Substitutions in a nanobody against PqqD

The target is coenzyme PQQ synthesis protein D (PqqD) from Streptomyces.

Target sequence: MAAPHPFGPEAVPRRSMSARMRKFRGKLIVANGPHAVELDEIGTFVFKRVDGQATVQGIAEQLAAEYDVSVQVAAEDIGELLADLAGSGVVEATAP

Starting nanobody, numbered sequentially along the chain: QVQLVESGGGLVQAGGSLRLSCTASGRTDSLKTMAWFRQAPGKERDRVSAILLLSGRTWYHDSVKGRFTISRDNAKNTVYLQMNSLKPEDTAVYYCAANKHLYSIGNNREDYWGQGTQVTVSS

Backbone model:
């Protein structure tokens, strides 16, 4: 079982106000102070949809359709990705 | 645990071809992606190609598109990197990597790595 985190299917993630992002050679790099994270294609797909309005489930449905994976697998992995990004200070969960 | 074993590296003239193989063993049912990385001397390790094991969707770094092809043999738990039209700048150690997640975050966040295989392309 994965460690608990606040990004279940109904959670609504948002970007931290202090996070900065830039493109470098087609990759998205997101940083908060000394913490920089380079996102791959799927990480970038997810991060671009983190807007304080879409739920994890909603983002997972889009990922599943685009990449031909199950919504459940997508939602689980999106939750874990967002928890990693929150640990780096670049995303947060909002109150429902 | 998962072990990854690469093979197929070597010396080849520019314009030539090589095929790398990476065979996974152990608890391979947990893997969602496999990828090839490369690292030239004095440079950072770069992701070259990846495949989603569930769907077969592929990704390629721009510098190798049209020349390299990643594929998987489901019966053998093996992925391949077919490298055509090789250039001296393709010279590097090539690493197989695998993840239990659909995504990869940079800074060596892949769950499993092979030992690497040298590819040298002479002019």
């Amino acid at each position: 079982m994965a460690a608990p985190h606040p990004f279940g299917p109904e959670a609504v993630p948002r970007r931290s106000m202090s996070a900065r992002m830039r493109k470098f050679r087609g990759k998205l790099i997101v940083a908060n102070g000394p913490h920089a994270v380079e996102l791959d294609e799927i990480g970038t797909f997810v991060f671009k949809r983190v807007d304080g309005q879409a739920t994890v489930q909603g983002i997972a449905e889009q990922l599943a359709a685009e990449y031909d994976v199950s919504v459940q697998v997508a939602a689980e992995d999106i939750g874990e990705l967002l928890a990693d990004l929150a640990g780096s200070g670049v995303v947060e969960a909002t109150a429902p | 645990q998962v072990q990854l074993v690469e093979s197929g590296g070597g010396l080849v003239q520019a314009g030539g071809s090589l095929r790398l193989s990476c065979t996974a063993s152990g608890r391979t049912d947990s893997l969602k992606t496999m990828a090839w990385f490369r690292q030239a001397p004095g440079k950072e390790r770069d992701r070259v190609s990846a495949i989603l094991l569930l769907s077969g969707r592929t990704w390629y770094h721009d510098s190798v598109k049209g020349r390299f092809t990643i594929s998987r043999d489901n019966a053998k738990n093996t992925v391949y990197l077919q490298m055509n039209s090789l250039k001296p700048e393709d010279t590097a150690v090539y690493y197989c990597a695998a993840n239990k997640h659909l995504y990869s975050i940079g800074n060596n966040r892949e769950d499993y790595w092979g030992q690497g295989t040298q590819v040298t392309v002479s002019s």

All structures and binding effects here are computed, not measured.

The first variant is Arg109Gly in the binder's CDR3, where the arginine forms a salt bridge with target Asp84. This substitution yields a binder predicted to be about equivalent to the starting design, which remains the incumbent. Glycine makes no steady contact, so the bridge appears dispensable.

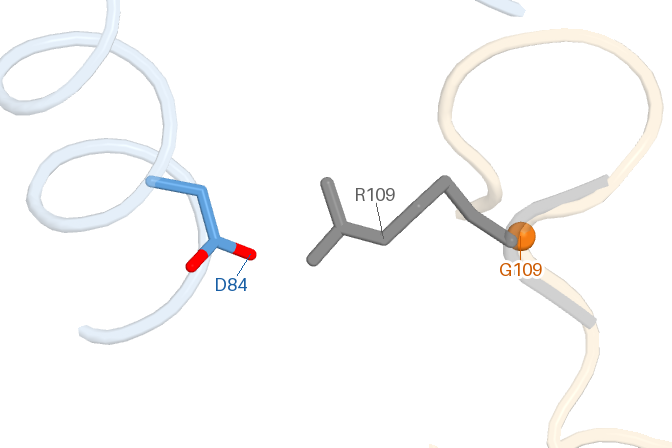
Arg109Gly beside target Asp84, with the old side chain in gray, the new in orange and target residues in blue. The close-ups each come from a single predicted structure, whose polar contacts are dashed; only those that persist from model to model count as bonds in the text.

Next come Thr58Ala in CDR2 and His101Arg and Ile105Leu in CDR3. Thr58 has no steady contact, His101 lies against target Asp77 and hydrogen-bonds to Glu80, and Ile105 rests on target Val37 and Asp84. The predicted outcome is a gain in binding, and this variant becomes the incumbent. Ala58 contacts nothing, Leu105 keeps the same partners, and Arg101 forms a salt bridge with target Asp84. Target Ile42 now meets binder Trp59 instead of Leu52, and binder Ser104 loses one backbone hydrogen bond. Arginine plausibly suits this acidic helix, but the gain belongs to the three substitutions together.

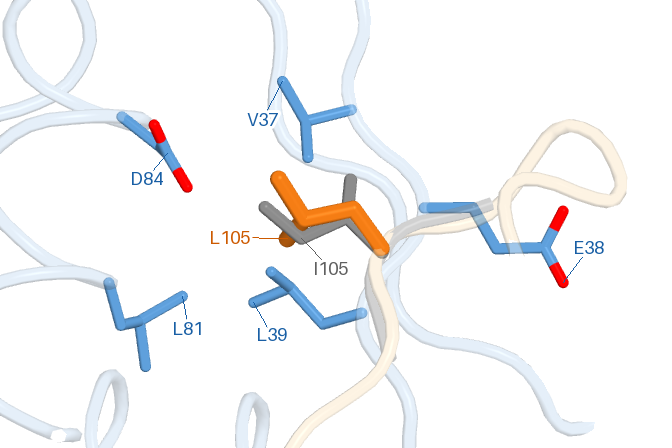
Ile105Leu with target Val37, Leu39, Leu81 and Asp84.

Ser55Asn alters a CDR2 residue that hydrogen-bonds to the backbone of target Tyr67 and touches Asp68. Computed binding is essentially unaltered, and the incumbent stays. Asparagine bonds to the backbone of both target residues, while binder Arg101 loses its salt bridge. Either small polar residue seems to serve.

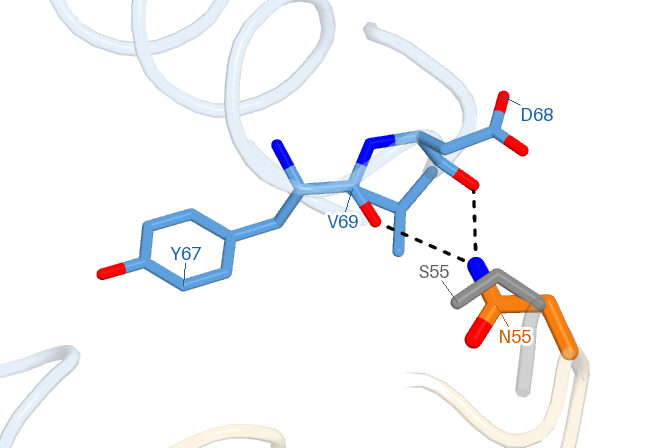
Ser55Asn with target Tyr67, Asp68 and Val69.

Arg57Met and Trp59Tyr in CDR2 are combined with Ser104Lys in CDR3. Arg57 holds target Glu66 by a salt bridge and a backbone hydrogen bond and lies against Tyr67. Trp59 covers target Glu41 and Ile42, and Ser104 bonds through its backbone to target Asp40. The set yields a much looser predicted binder and is dropped. Met57 and Tyr59 touch only target Tyr67, while Lys104 keeps the backbone bond. Binder Arg101 gains a bridge to target Glu80, and binder Asp46 loses one to target Lys27. The lost CDR2 contacts may matter, though no single substitution can be blamed.

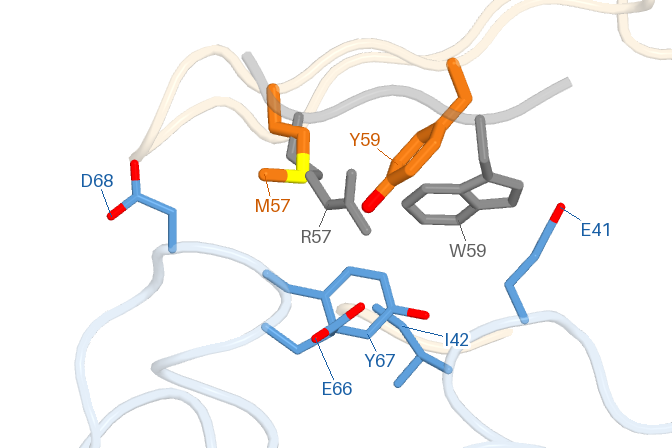
Trp59Tyr and Arg57Met with target Glu41, Ile42, Glu66 and Tyr67.

Leu105Ile restores the original residue where leucine rests on target Val37 and Asp84. The outcome is no real change in predicted binding, so leucine stays. Isoleucine also reaches target Leu81, and the bridge from binder Arg101 disappears. Both aliphatic shapes seem to fit, suggesting that the earlier gain owes more to binder position 58 or 101.

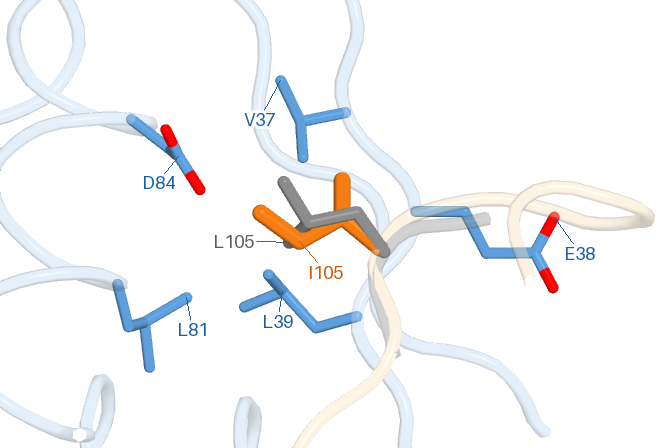
Leu105Ile with target Val37, Leu39, Leu81 and Asp84.

Trp59His replaces the large ring covering target Glu41 and Ile42. Computed binding is weaker, and tryptophan is retained. Histidine hydrogen-bonds to target Glu41 but loses the packing on both residues. A polar bond is probably poor compensation for a broad nonpolar surface.

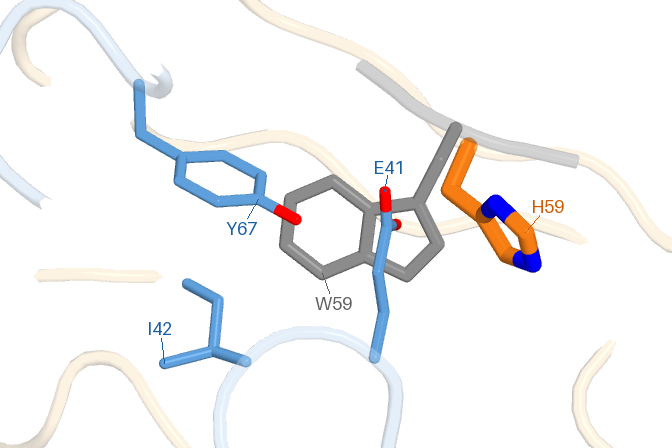
Trp59His with target Glu41, Ile42 and Tyr67.

Arg109Gly returns, now in an incumbent whose Arg109 has no steady target contact. It yields a tighter predicted binder and is carried forward. Glycine makes no contact either, but binder Tyr103 now also touches target Glu80. The effect may be indirect, through the shape of CDR3, and the neutral result in the starting design suggests that it depends on the surrounding sequence.

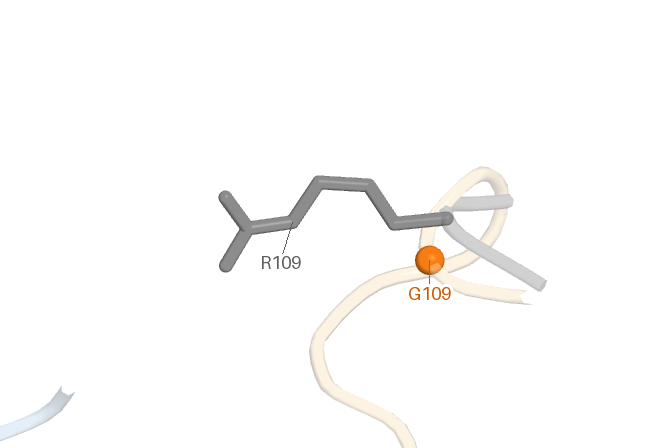
Arg109Gly, with no target residue near enough to draw.

The following variant carries Leu52Tyr and Arg57Asn in CDR2 and Tyr103Val in CDR3. Leu52 and Arg57 both lean on target Tyr67, and Arg57 also holds Glu66. Tyr103 lies against target Ile42, Asp77, Glu80 and Leu81, with hydrogen bonds to Asp84 and the Leu81 backbone. The predicted outcome is a large loss of binding, and the incumbent stands. The variant cannot be placed reliably on the target. Valine lacks tyrosine's reach and hydroxyl, a plausible cause, but the CDR2 changes may contribute too.

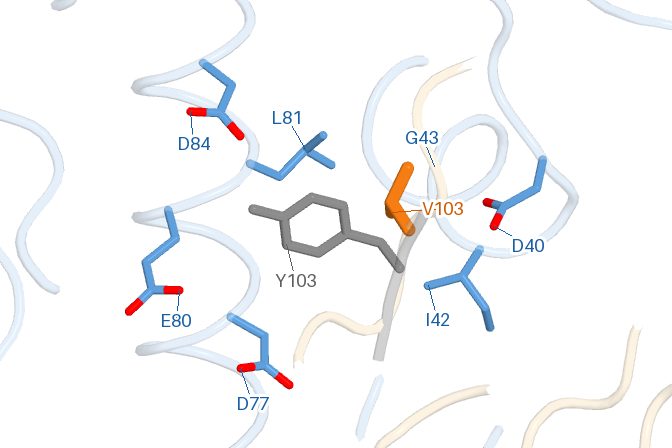
Tyr103Val with target Ile42, Asp77, Glu80, Leu81 and Asp84.

Ser55Arg, Trp59Pro and Leu105Ile are tested together. Ser55 contacts target Tyr67 and Asp68, Trp59 now spans target Glu41, Ile42 and Tyr67, and Leu105 sits on target Val37, Leu81 and Asp84. Computed binding is far weaker, and none is kept. Arg55 only grazes target Asp68, Pro59 retains just target Glu41, and Ile105 keeps all its partners. Binder Tyr103 loses its bond to target Leu81, while new polar contacts form with target Asp40 and Lys27. Since isoleucine was tolerated earlier, the CDR2 pair is the likelier cause.

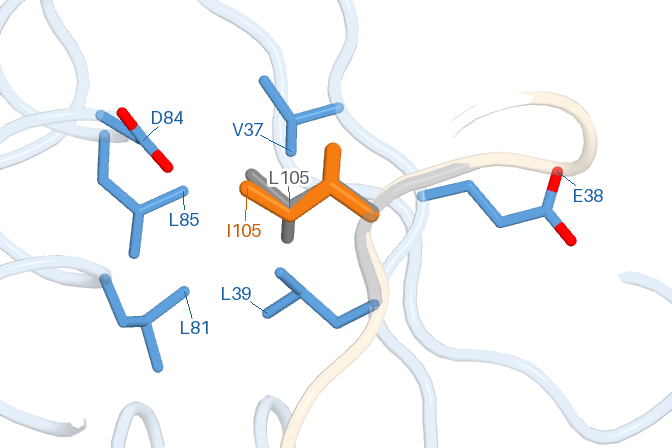
Leu105Ile with target Val37, Leu81, Asp84 and Leu85.

Glu110Tyr changes a CDR3 residue with no steady target contact. It yields a tighter predicted binder, which becomes the incumbent. Tyrosine makes no steady contact either. Elsewhere, binder Arg47 gains a salt bridge to target Glu41, binder Ser104 adds a side-chain hydrogen bond to target Asp40, and binder Tyr103 leaves target Glu80. Removing a negative charge may help against this acidic surface, or the loop may settle differently.

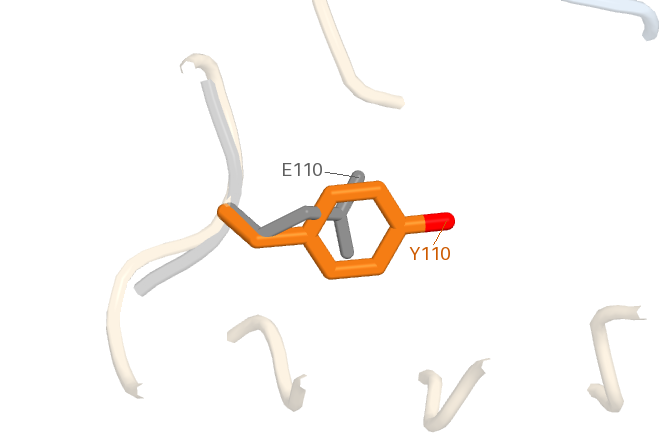
Glu110Tyr, with no target residue near enough to draw.

Ser104Arg replaces the serine that now bonds to target Asp40 through both backbone and hydroxyl. The outcome is a large predicted loss of binding, so serine stays. Arginine keeps the backbone bond and lies against target Asp40, but loses the side-chain bond and brings its positive charge close to target Lys27. The site probably suits a small hydroxyl side chain, with charge repulsion an added cost here.

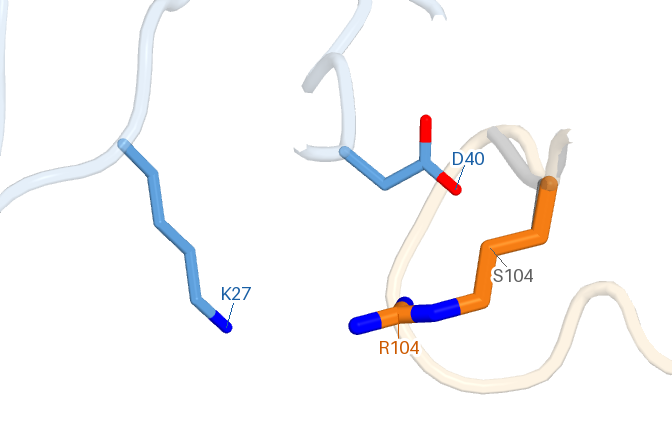
Ser104Arg with target Lys27 and Asp40.

Ser55Asn is tried on this incumbent, where serine still contacts target Tyr67 and Asp68. Computed binding is again about the same, and serine is retained. Asparagine bonds to both backbones and binder Leu54 reaches target Val69, yet these extra contacts bring no evident benefit.

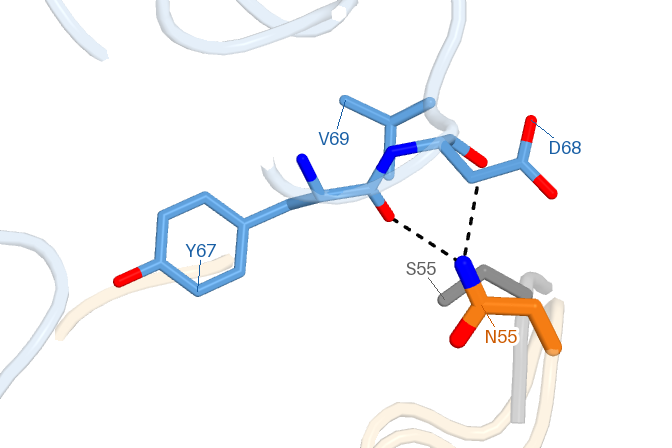
Ser55Asn with target Tyr67, Asp68 and Val69.

Leu102Tyr, Tyr103Trp and Ser104Lys alter three consecutive CDR3 residues. Leu102 nestles against target Val69, Val73 and Asp77 and bonds to Asp77 through its backbone. Tyr103 contacts target Ile42, Asp77, Leu81 and Asp84, and Ser104 holds target Asp40. Together they yield a much looser predicted binder, which is set aside. No trustworthy binding position emerges. All three side chains grow, so crowding is a reasonable guess.

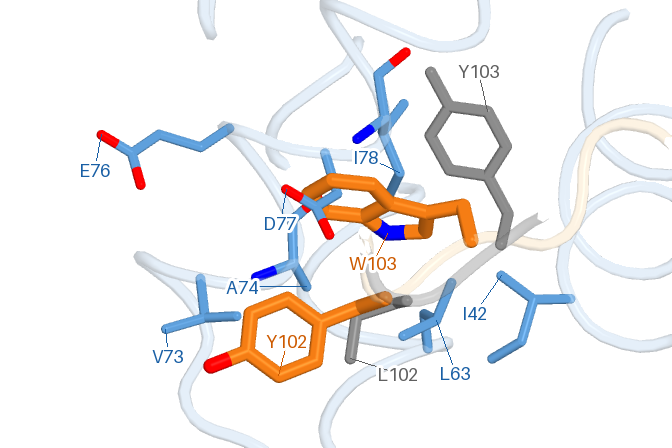
Tyr103Trp and Leu102Tyr laid onto the earlier design's pose, with target Ile42, Leu63, Val73 and Asp77.

Another variant combines Leu52Pro, Arg57Glu and Ser104Leu, at positions contacting target Tyr67, Glu66 and Asp40 respectively. The predicted outcome is a large loss of binding, leaving the incumbent in place. The variant's placement is too uncertain to assign contacts. Glutamate could repel target Glu66, proline could distort CDR2, and leucine has no hydroxyl for target Asp40, but these effects cannot be separated.

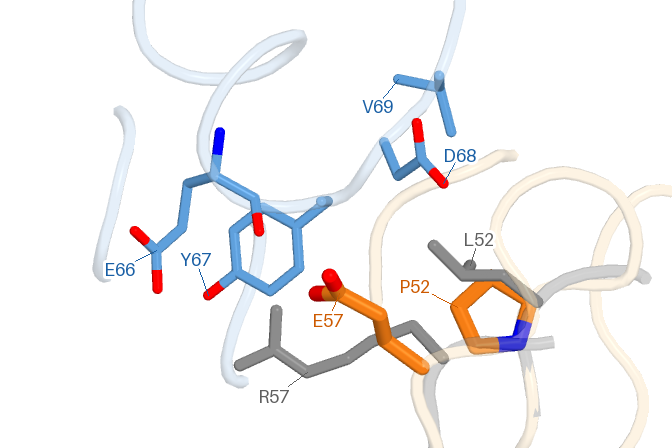
Arg57Glu and Leu52Pro laid onto the earlier design's pose, with target Glu66, Tyr67, Asp68 and Val69.

Arg57Lys changes only the residue that bonds to target Glu66 and lies against Tyr67. Computed binding is essentially unaltered, and arginine stays. Lysine keeps the contact with target Tyr67 but loses both bonds to Glu66. Those bonds therefore seem dispensable, at least while a long, positive side chain remains.

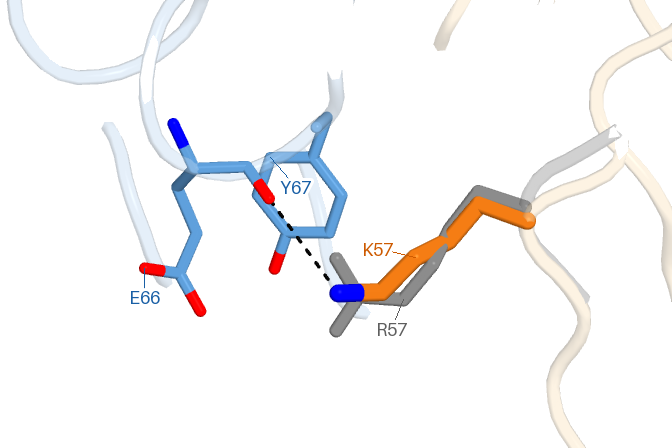
Arg57Lys with target Glu66 and Tyr67.

Arg101Lys, Leu102Arg and Gly106Ser all fall in CDR3. Arg101 bridges to target Asp84, Leu102 sits on target Val69, Val73 and Asp77, and Gly106 pairs backbone to backbone with target Glu38. The set yields a much looser predicted binder and is not adopted. The nanobody shifts on the target. Lys101 keeps its bridge, Arg102 leaves the two valines and forms salt bridges with target Asp40 and Asp77, and Ser106 has no steady contact. Binder Ser55 loses its bond to target Tyr67, and binder Arg47 moves near the like charge of target Lys27. New salt bridges apparently cannot replace the original fit.

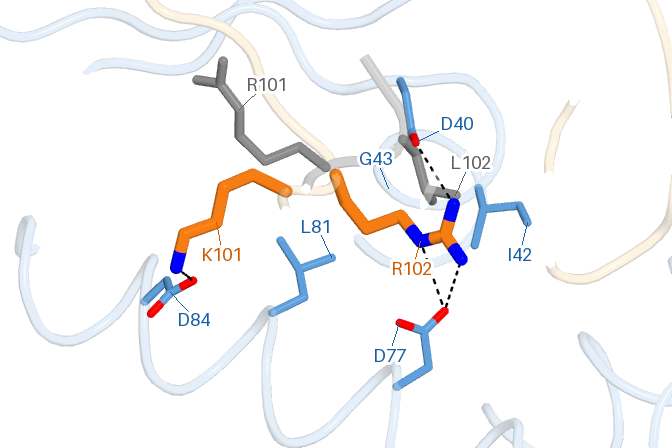
Leu102Arg and Arg101Lys, with the old binder laid onto the new pose, near target Asp40, Ile42, Asp77 and Asp84.

Leu102Val, Tyr103Val and Ser104Arg again change the stretch that contacts target Val73, Asp77, Leu81 and Asp40. The outcome is a large predicted loss of binding, and the incumbent stands. No dependable arrangement of the complex is found. Ser104Arg is very costly alone, so the result cannot show how much the shorter valines add.

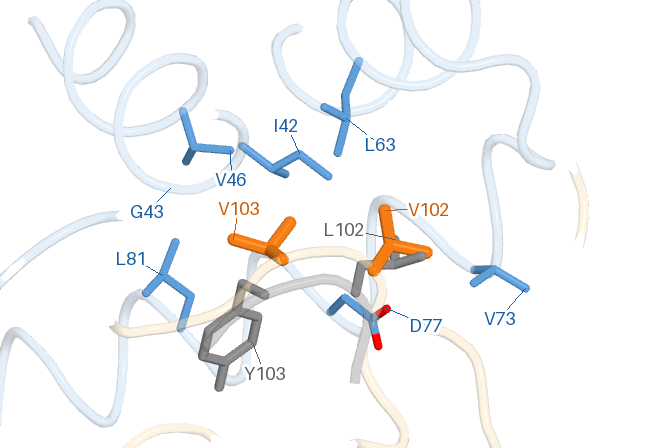
Tyr103Val and Leu102Val with target Ile42, Val73, Asp77 and Leu81.

Leu105Lys replaces the leucine resting on target Val37, Leu81 and Asp84. Computed binding is far weaker, and leucine is retained. Lysine forms a salt bridge with target Asp84 and still touches Val37, but loses Leu81. With isoleucine tolerated here, the likely explanation is that this partly nonpolar site accommodates a charge poorly.

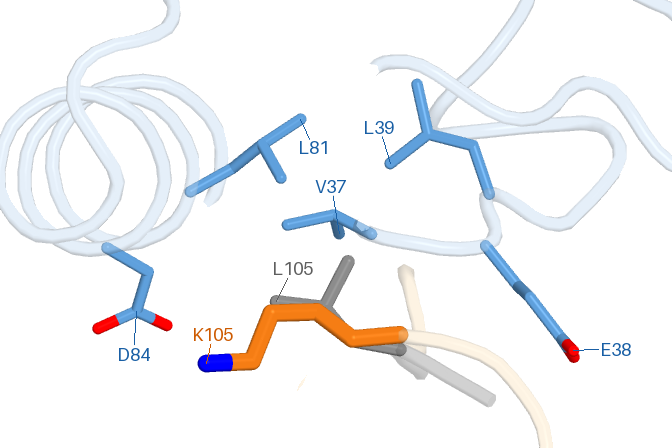
Leu105Lys with target Val37, Leu39, Leu81 and Asp84.

The best design is the incumbent carrying Thr58Ala, His101Arg, Ile105Leu, Arg109Gly and Glu110Tyr. It is predicted to bind far better than the starting nanobody, with a confidently modelled interface.

Final sequence: QVQLVESGGGLVQAGGSLRLSCTASGRTDSLKTMAWFRQAPGKERDRVSAILLLSGRAWYHDSVKGRFTISRDNAKNTVYLQMNSLKPEDTAVYYCAANKRLYSLGNNGYDYWGQGTQVTVSS

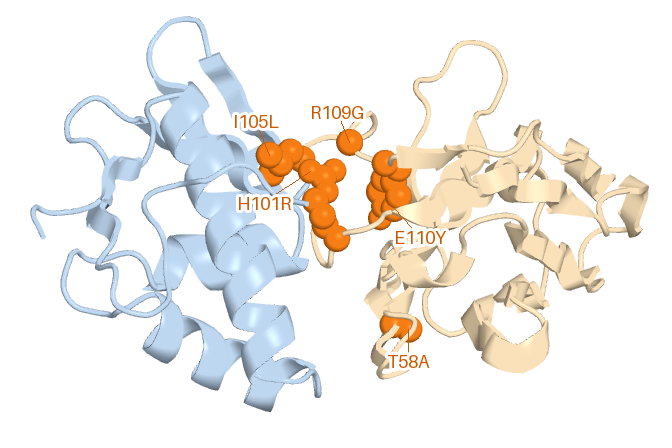
The whole final complex, with the target in pale blue, the binder in pale orange and side chains that differ from the start as orange spheres.

The predictions favor a binder that covers the nonpolar patches of this acidic surface. Single substitutions support a large aromatic at binder position 59 over target Glu41 and Ile42, a small serine at 104 for target Asp40, and leucine or isoleucine at 105 against target Val37 and Leu81. Binder Leu102 and Tyr103 against the target helix spanning Val73 to Asp84, and binder Gly106 along the target strand at Glu38, also look worth keeping, though they were changed only in combinations.

Around this core, the predictions favor arginine at binder position 101, on indirect evidence, and allow serine or asparagine at 55 and arginine or lysine at 57. Glycine at 109 and tyrosine at 110 help in this background without steady contacts of their own. They disfavor shrinking binder Trp59, placing a long positive side chain at binder position 104 near target Lys27, and trading nonpolar packing for a salt bridge.